Shaping a nanobody against the BTB domain of SANBR

A site that combines a strand with helices rich in aromatic residues poses two chemical problems at once. Backbone groups need hydrogen-bond partners in exact positions, while the rings need close packing from side chains that fit around them. Here the site lay on the BTB domain of human SANT and BTB domain regulator of class switch recombination (SANBR), and the binder was a 115-residue nanobody. All structures and outcomes were computed, and none was measured in an experiment.

Target sequence: MVIHVCDEAKNLKEDFTCPRDLLISEMKYFAEYLSMDAQRWEEVDISVHCDVHIFNWLIKYIKRNTKENKDCEMPTLEPGNVISILISSEFLKMDSLVEQCIQYCHKNM

Starting nanobody: QLQLVESGGGLVQAGGSMRLSCAASRNIIDLIHGWHRQAPGKQRELVAKIDQVMNAYADSVKGRFTISRDNTKNTVYLQMNSLKVEDTAVYYCAALDKSNGRNYWGQGTQVTVSS

Predicted structure:
């Protein structure tokens, strides 16, 4: 499944490829958006509340346990990204990641 | 109850452009809207879908059609460019209310593309 991320304010655009089942299982917003259509969507566009660089981080995160990322470094929460990740994970309804961001802020900020 | 009213349909030459509007009777922020079409002798198909964050297009219209919304006017639009004769259909606006699972439909508007 292809995800087109467009940040018009920053004039940035990037495409991401992710297995449909992984998106649905990790991002409840995709589960809700896709769940009732007879038509199978192969592409979606995201244009609100999503920075391209943050979405790249999120895709690496949800692929953390796949064999495709076995040799890849795990993405980490940092003071410079945690607020942006919290905002994006909240609207994508990534409940575990939202909790991790809140705990990180409590401990480190 | 939610009421949807389509407008903007009509006759256009191939290669031309047309914009459809779907006015809602209430706030649309938490709705999922879709544009469907049904050509003579064919099944109704969903061609574009939008909510607050995402949109998606059928392969047959991708790159030519653009779905958009204006929350302040409670209106969803379908901009149709580079129209082809096979785009000739009745176009229906639909909305899904996620809180109750109900779908609401407009009356439809005819789009005819002549060669």
């Amino acid at each position: 499944m292809v995800i087109h991320v467009c940040d018009e304010a920053k004039n940035l655009k990037e495409d991401f490829t992710c297995p449909r089942d992984l998106l649905i299982s990790e991002m409840k917003y995709f589960a809700e958006y896709l769940s009732m259509d007879a038509q199978r969507w192969e592409e979606v566009d995201i244009s609100v509340h999503c920075d391209v660089h943050i979405f790249n981080w999120l895709i690496k995160y949800i692929k953390r346990n796949t064999k495709e990322n076995k040799d890849c470094e795990m993405p980490t929460l940092e003071p410079g990204n945690v607020i942006s990740i919290l905002i994006s994970s909240e609207f994508l309804k990534m409940d575990s990641l939202v909790e991790q961001c809140i705990q990180y802020c409590h401990k480190n900020m | 109850q939610l009421q949807l009213v389509e407008s903007g349909g009509g006759l256009v030459q191939a290669g031309g452009s047309m914009r459809l509007s779907c006015a809602a009777s209430r706030n649309i922020i938490d709705l999922i809207h879709g544009w469907h079409r049904q050509a003579p002798g064919k099944q109704r198909e969903l061609v574009a879908k939008i909510d607050q964050v995402m949109n998606a297009y059928a392969d047959s219209v991708k790159g030519r059609f653009t779905i958009s919304r204006d929350n302040t006017k409670n209106t969803v639009y379908l901009q149709m460019n580079s129209l082809k004769v096979e785009d000739t259909a009745v176009y229906y606006c639909a909305a899904l209310d996620k809180s109750n699972g109900r779908n609401y439909w407009g009356q439809g508007t005819q789009v005819t593309v002549s060669s």

Numbering runs sequentially along each chain and follows no antibody scheme. In the starting model, CDR2 made most of the contacts, lying against target Tyr29 and Tyr33 and pairing its backbone with target Asp45 and Ser47. Each trial was made from, and compared with, the best variant so far, called the working design.

Trial 1 made N55E in CDR2, and the modelled interaction got stronger. Binder Asn55 had paired its backbone with target Asp45, whereas Glu55 paired with target Ser47 and both hydrogen-bonded to and rested against target His49. The pose shifted, with binder Val53 moving its backbone pairing from target Ser47 to His49. The longer, acidic side chain may have favored this register by reaching the histidine. N55E was kept.

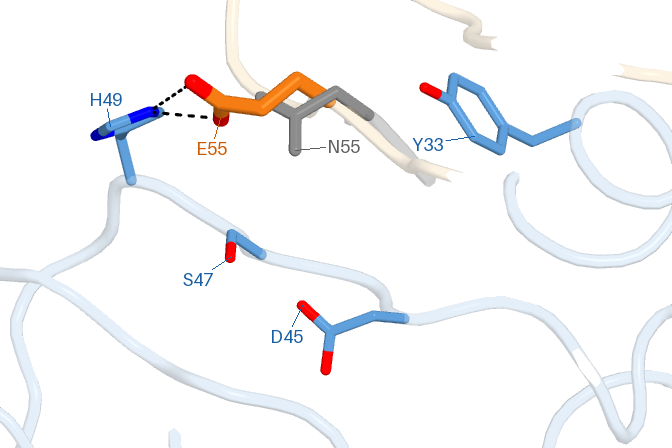
N55E, with the old side chain in gray, the new one in orange, and target Tyr33, Asp45, Ser47 and His49 in blue. These views use one predicted model apiece and draw its polar contacts as dashes; the discussion ignores those that don't recur across predictions.

Trial 2 combined K49Y and V53H in CDR2 and ranked about the same. Binder Lys49 had hydrogen-bonded with target Tyr33; the tyrosine lost those bonds but lay against target Tyr33, Met36 and Asp37. Binder His53 preserved the valine's contacts with target His49 and Phe91. Added packing may have offset the lost bonds. Neither mutation was carried forward.

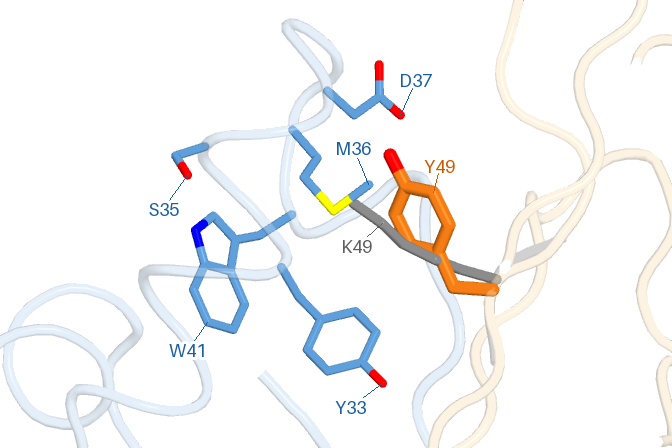
K49Y beside target Tyr33, Met36, Asp37 and Trp41.

With K49F and E55V in trial 3, predicted affinity decreased. Binder Phe49 touched target Tyr33 and Trp41 without the lysine's hydrogen bonds. Binder Val55 held the backbone pairing with target Ser47 but gave up target His49. Both mutations removed polar contacts, so either could have been responsible, and both were dropped.

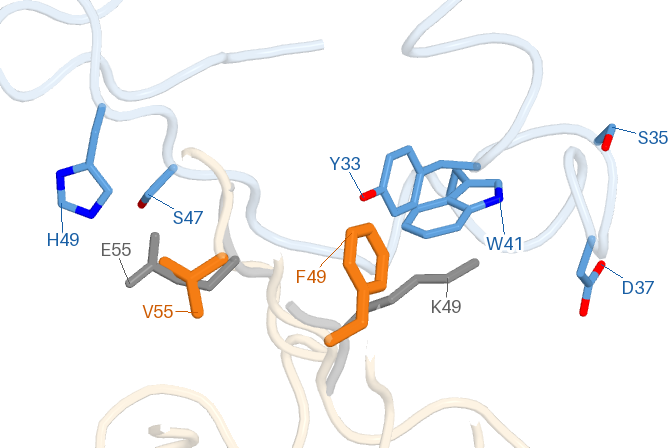
K49F and E55V with target Tyr33, Trp41, Ser47 and His49.

Trial 4 paired D51I with Y57D, both in CDR2, and ranked far lower. Binder Asp51 had hydrogen-bonded to target Tyr29 and nestled against it and Tyr33, while binder Tyr57 had paired its backbone with target Asp45. The variant could not be placed reliably, leaving no new contacts to read. Plausibly, isoleucine left the tyrosine hydroxyl without a partner, or the new aspartate was repelled by target Asp45.

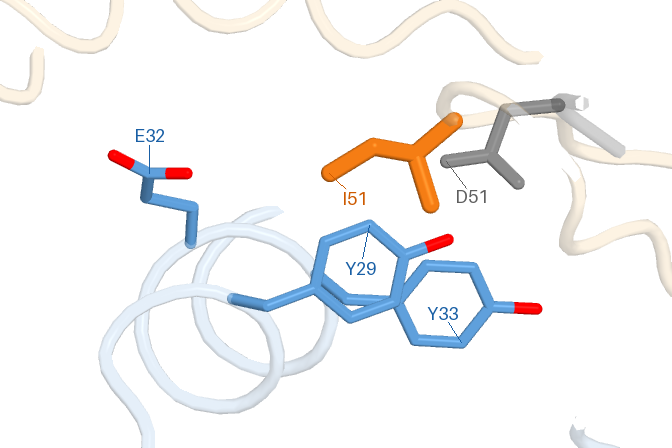
D51I near target Tyr29, Glu32 and Tyr33.

In trial 5, I32P in CDR1 made the modelled interaction much weaker. Binder Ile32 had leaned on target Tyr33, and with proline no dependable arrangement emerged. Proline restricts the backbone and lacks an amide hydrogen, so it may have distorted this stretch as well as altering the contact.

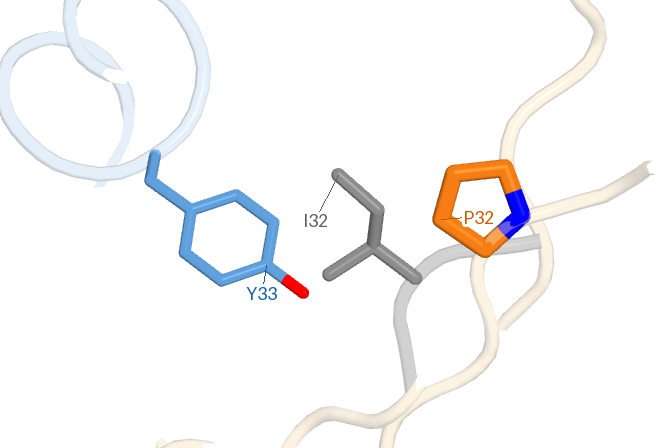
I32P next to target Tyr33.

Trial 6 introduced D51F and Y57H, and predicted affinity decreased sharply. The binding geometry was again uncertain. As in trial 4, a hydrophobic residue replaced the binder aspartate that bonded to target Tyr29, suggesting a need for a small polar group there. However, binder Tyr57 changed both times, so the two positions could not be separated.

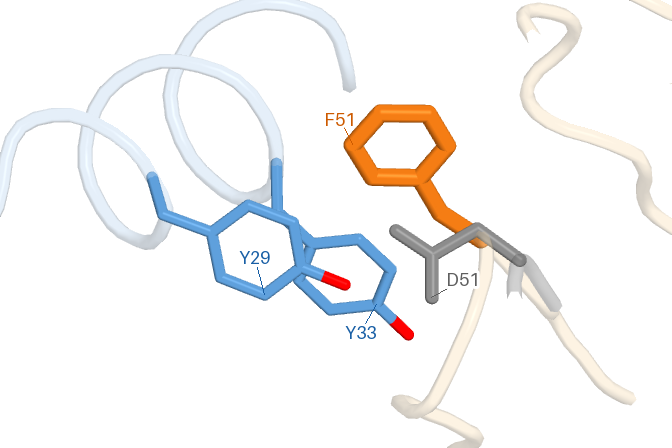
D51F with target Tyr29 and Tyr33.

K49S and V53Y, made together in trial 7, ranked higher. Binder Ser49 hydrogen-bonded to the side chain of target Tyr33, where the lysine side chain had reached its backbone. Binder Tyr53 retained the valine's contacts with target His49 and Phe91 and added packing against Tyr29. Elsewhere, the backbone of binder Ile50 gained a bond to target Tyr33, and binder Ile32 and Leu96 met target Met36. This trial alone could not divide the credit, and both mutations joined the working design.

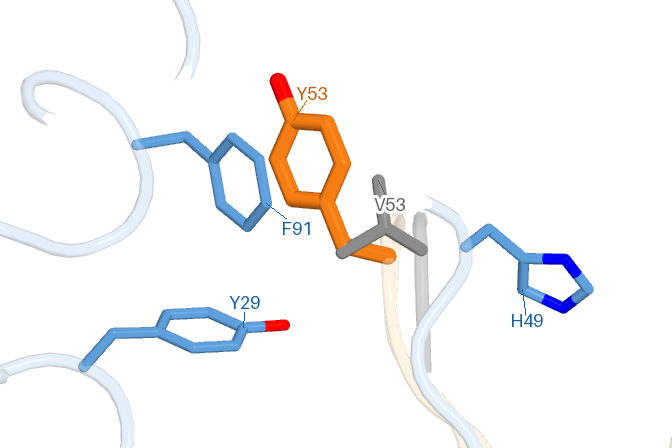
V53Y among target Tyr29, His49 and Phe91.

Trial 8 made S49V, and the modelled interaction got weaker. Valine still touched target Tyr33, but the hydrogen bonds to that residue from binder positions 49 and 50 disappeared. A branched hydrocarbon apparently could not stand in for the serine hydroxyl.

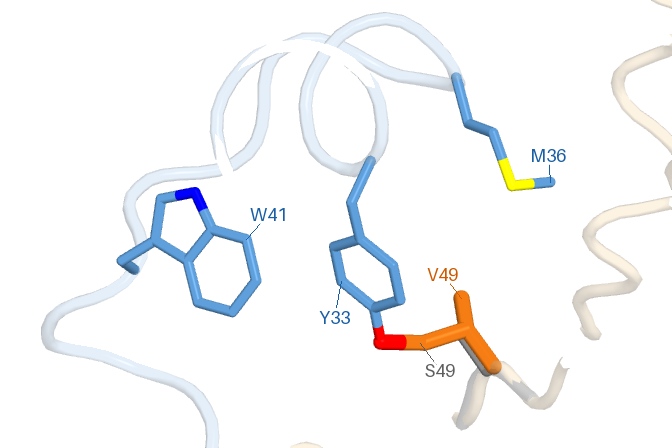
S49V beside target Tyr33, Met36 and Trp41.

M54Y, the CDR2 mutation in trial 9, ranked far lower. Binder Met54 had sat among target Tyr29, Phe30, Tyr33 and Val48, between helix and strand. The variant gave no trustworthy complex, perhaps because a rigid ring was too large for a space that had accepted flexible methionine.

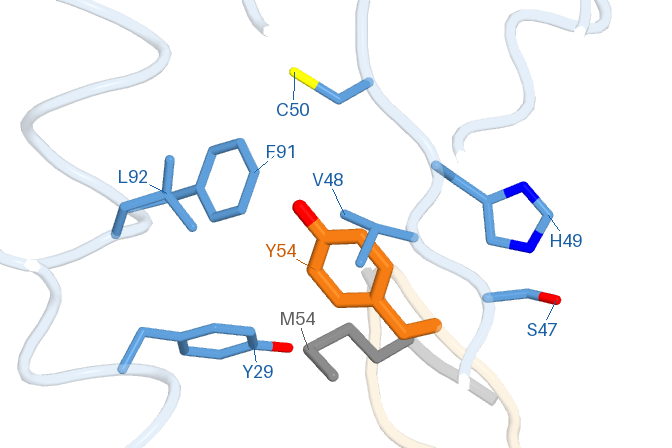
M54Y laid onto the earlier design's pose, with target Tyr29, Val48, His49 and Phe91.

Trial 10 brought A56Y in CDR2 and a large decrease in predicted affinity. The methyl group of binder Ala56 had fitted against target Trp41 and Ile46. The variant's position was too uncertain to interpret, but tyrosine may have crowded this spot and pried apart the backbone pairing on either side.

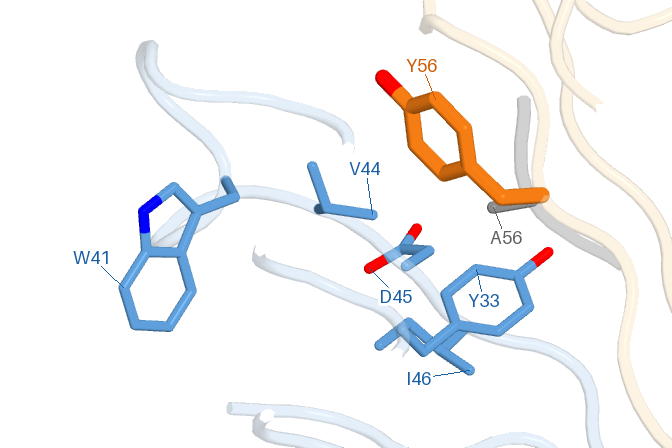
A56Y near target Trp41, Val44, Asp45 and Ile46.

In trial 11, S49G ranked lower. Glycine kept a backbone hydrogen bond to target Tyr33 but lost the serine's side-chain bond and packing. New contacts between binder His36 and target Asp37 evidently did not compensate. Read alongside S49V, this suggested that serine contributed through its hydroxyl as well as its small size.

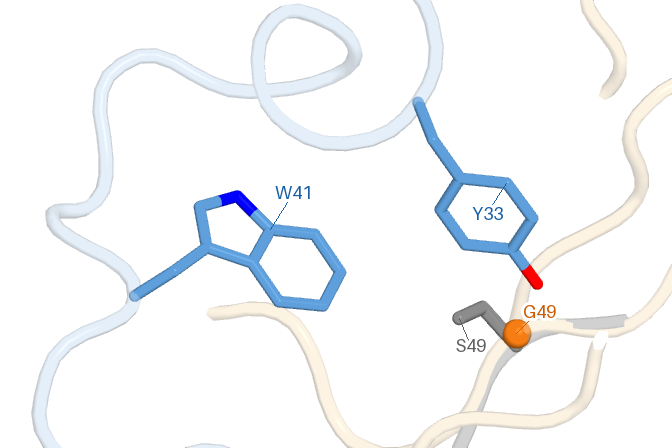
S49G with target Tyr33 and Trp41.

Trial 12 restored the starting residue with Y53V, and predicted affinity decreased. Valine held on to target His49 and Phe91 but no longer reached Tyr29, and the backbone bonds from binder Ser49 and Ile50 to target Tyr33 were lost. Because the serine remained, this comparison showed that the tyrosine had contributed in trial 7, possibly by steadying the whole loop.

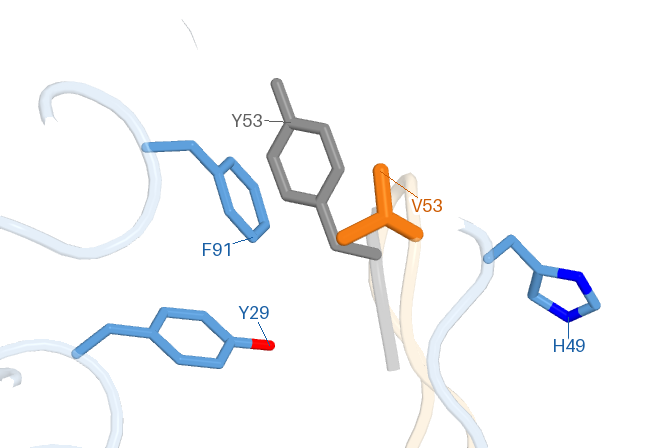
Y53V beside target Tyr29, His49 and Phe91.

With Y53Q in trial 13, the modelled interaction got weaker. Glutamine, like valine, maintained the contacts with target His49 and Phe91 while missing Tyr29. Length alone seemed a poor substitute for a broad ring spanning both target aromatics, and binder Tyr53 stayed.

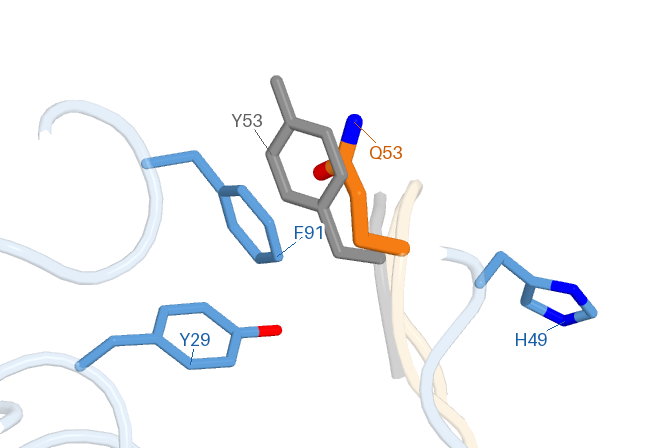
Y53Q with target Tyr29, His49 and Phe91.

Trial 14 made M54T, and predicted affinity increased greatly. Threonine gave up the methionine's packing against target Tyr29 and Phe30, stayed against Tyr33 and Val48, and formed a hydrogen bond to Tyr29. A space lined with aromatics can look purely hydrophobic, yet tyrosine also offers a polar partner. Threonine probably suited both features, with a hydroxyl for bonding and a methyl for packing. M54T entered the working design.

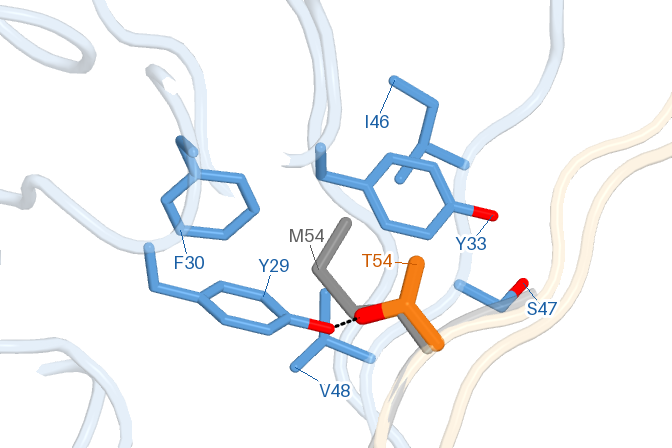
M54T among target Tyr29, Phe30, Tyr33 and Val48.

T54S ranked lower in trial 15. Serine preserved the bond to target Tyr29 and the packing against Tyr33 and Val48, and also touched Ile46, but binder Ile50 lost its backbone bond to target Tyr33. The local contacts did not readily explain the decline. Threonine's methyl may have filled the space better or restrained the loop.

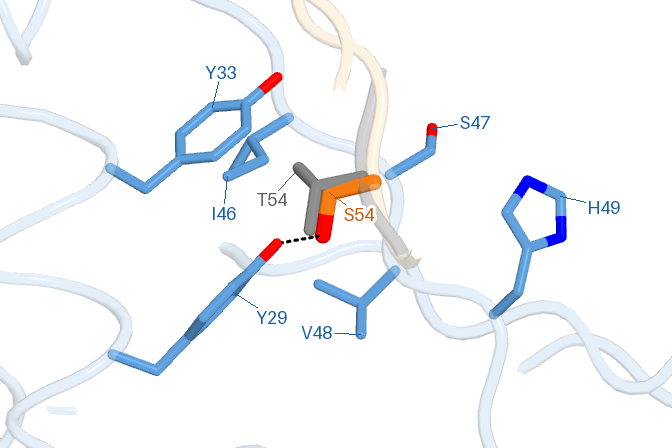
T54S near target Tyr29, Tyr33, Ile46 and Val48.

Trial 16 combined Q52S and T54I in CDR2, and the modelled interaction got much weaker. Binder Gln52 had made no lasting contact, and serine only grazed target Tyr29. Binder Ile54 recovered methionine-like packing against target Tyr29, Phe30, Tyr33 and Val48 but lacked the hydrogen bond. That loss was the likelier cause, although Q52S was never tested alone.

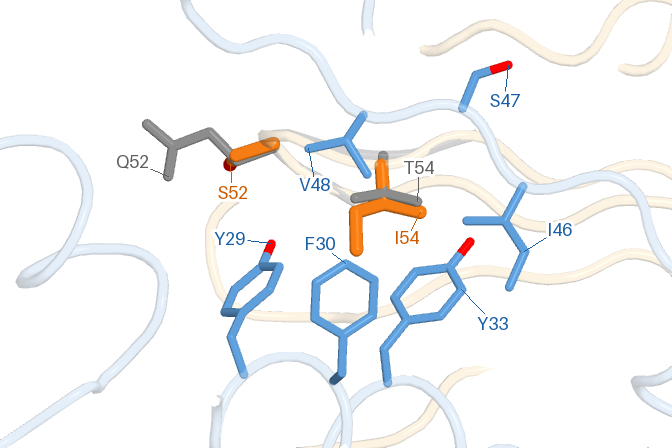
T54I and Q52S with target Tyr29, Phe30, Tyr33 and Val48.

In trial 17, N103T in CDR3 left predicted affinity essentially unchanged. Binder Asn103 had only brushed target Ser35 and Met36, and threonine made no persistent contact, so little seemed at stake at this edge. The mutation was not kept.

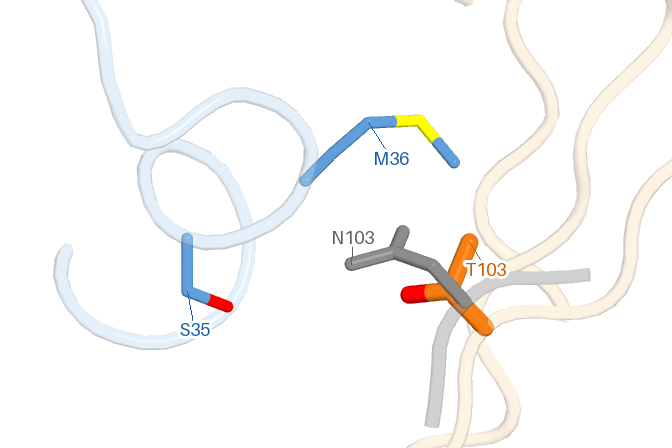
N103T near target Ser35 and Met36.

The best design overall came from trial 14 and carried K49S, V53Y, M54T and N55E. It ranked far higher than the start, and its interface was predicted with confidence.

Final nanobody: QLQLVESGGGLVQAGGSMRLSCAASRNIIDLIHGWHRQAPGKQRELVASIDQYTEAYADSVKGRFTISRDNTKNTVYLQMNSLKVEDTAVYYCAALDKSNGRNYWGQGTQVTVSS

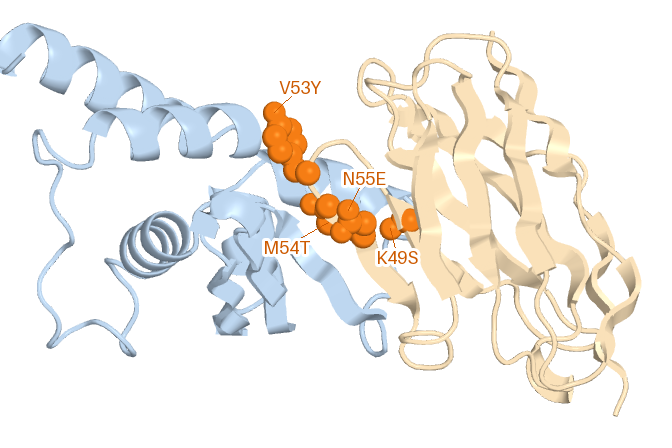
The whole final complex, with the target in pale blue, the binder in pale orange, and side chains that differ from the start as orange spheres.

The predictions favored a binder whose CDR2 engaged both strand and helices. Along the strand and its adjoining loop, binder Tyr53, Glu55, Tyr57 and framework Asp59 paired their backbones with target His49, Ser47, Asp45 and Glu43, respectively. Glutamate at binder position 55 also bonded to the histidine, and tyrosine at position 53 spanned target Tyr29 and Phe91. Facing the target's tyrosines, compact polar side chains were preferred: binder Ser49 for target Tyr33, and binder Thr54 and probably Asp51 for target Tyr29. Binder Ile32 and the small Ala56 supplied hydrophobic packing. The predictions disfavored large rings at binder positions 54 and 56, proline at 32, and exchanging the hydrogen-bonding groups at 49, 54 and probably 51 for purely hydrophobic ones.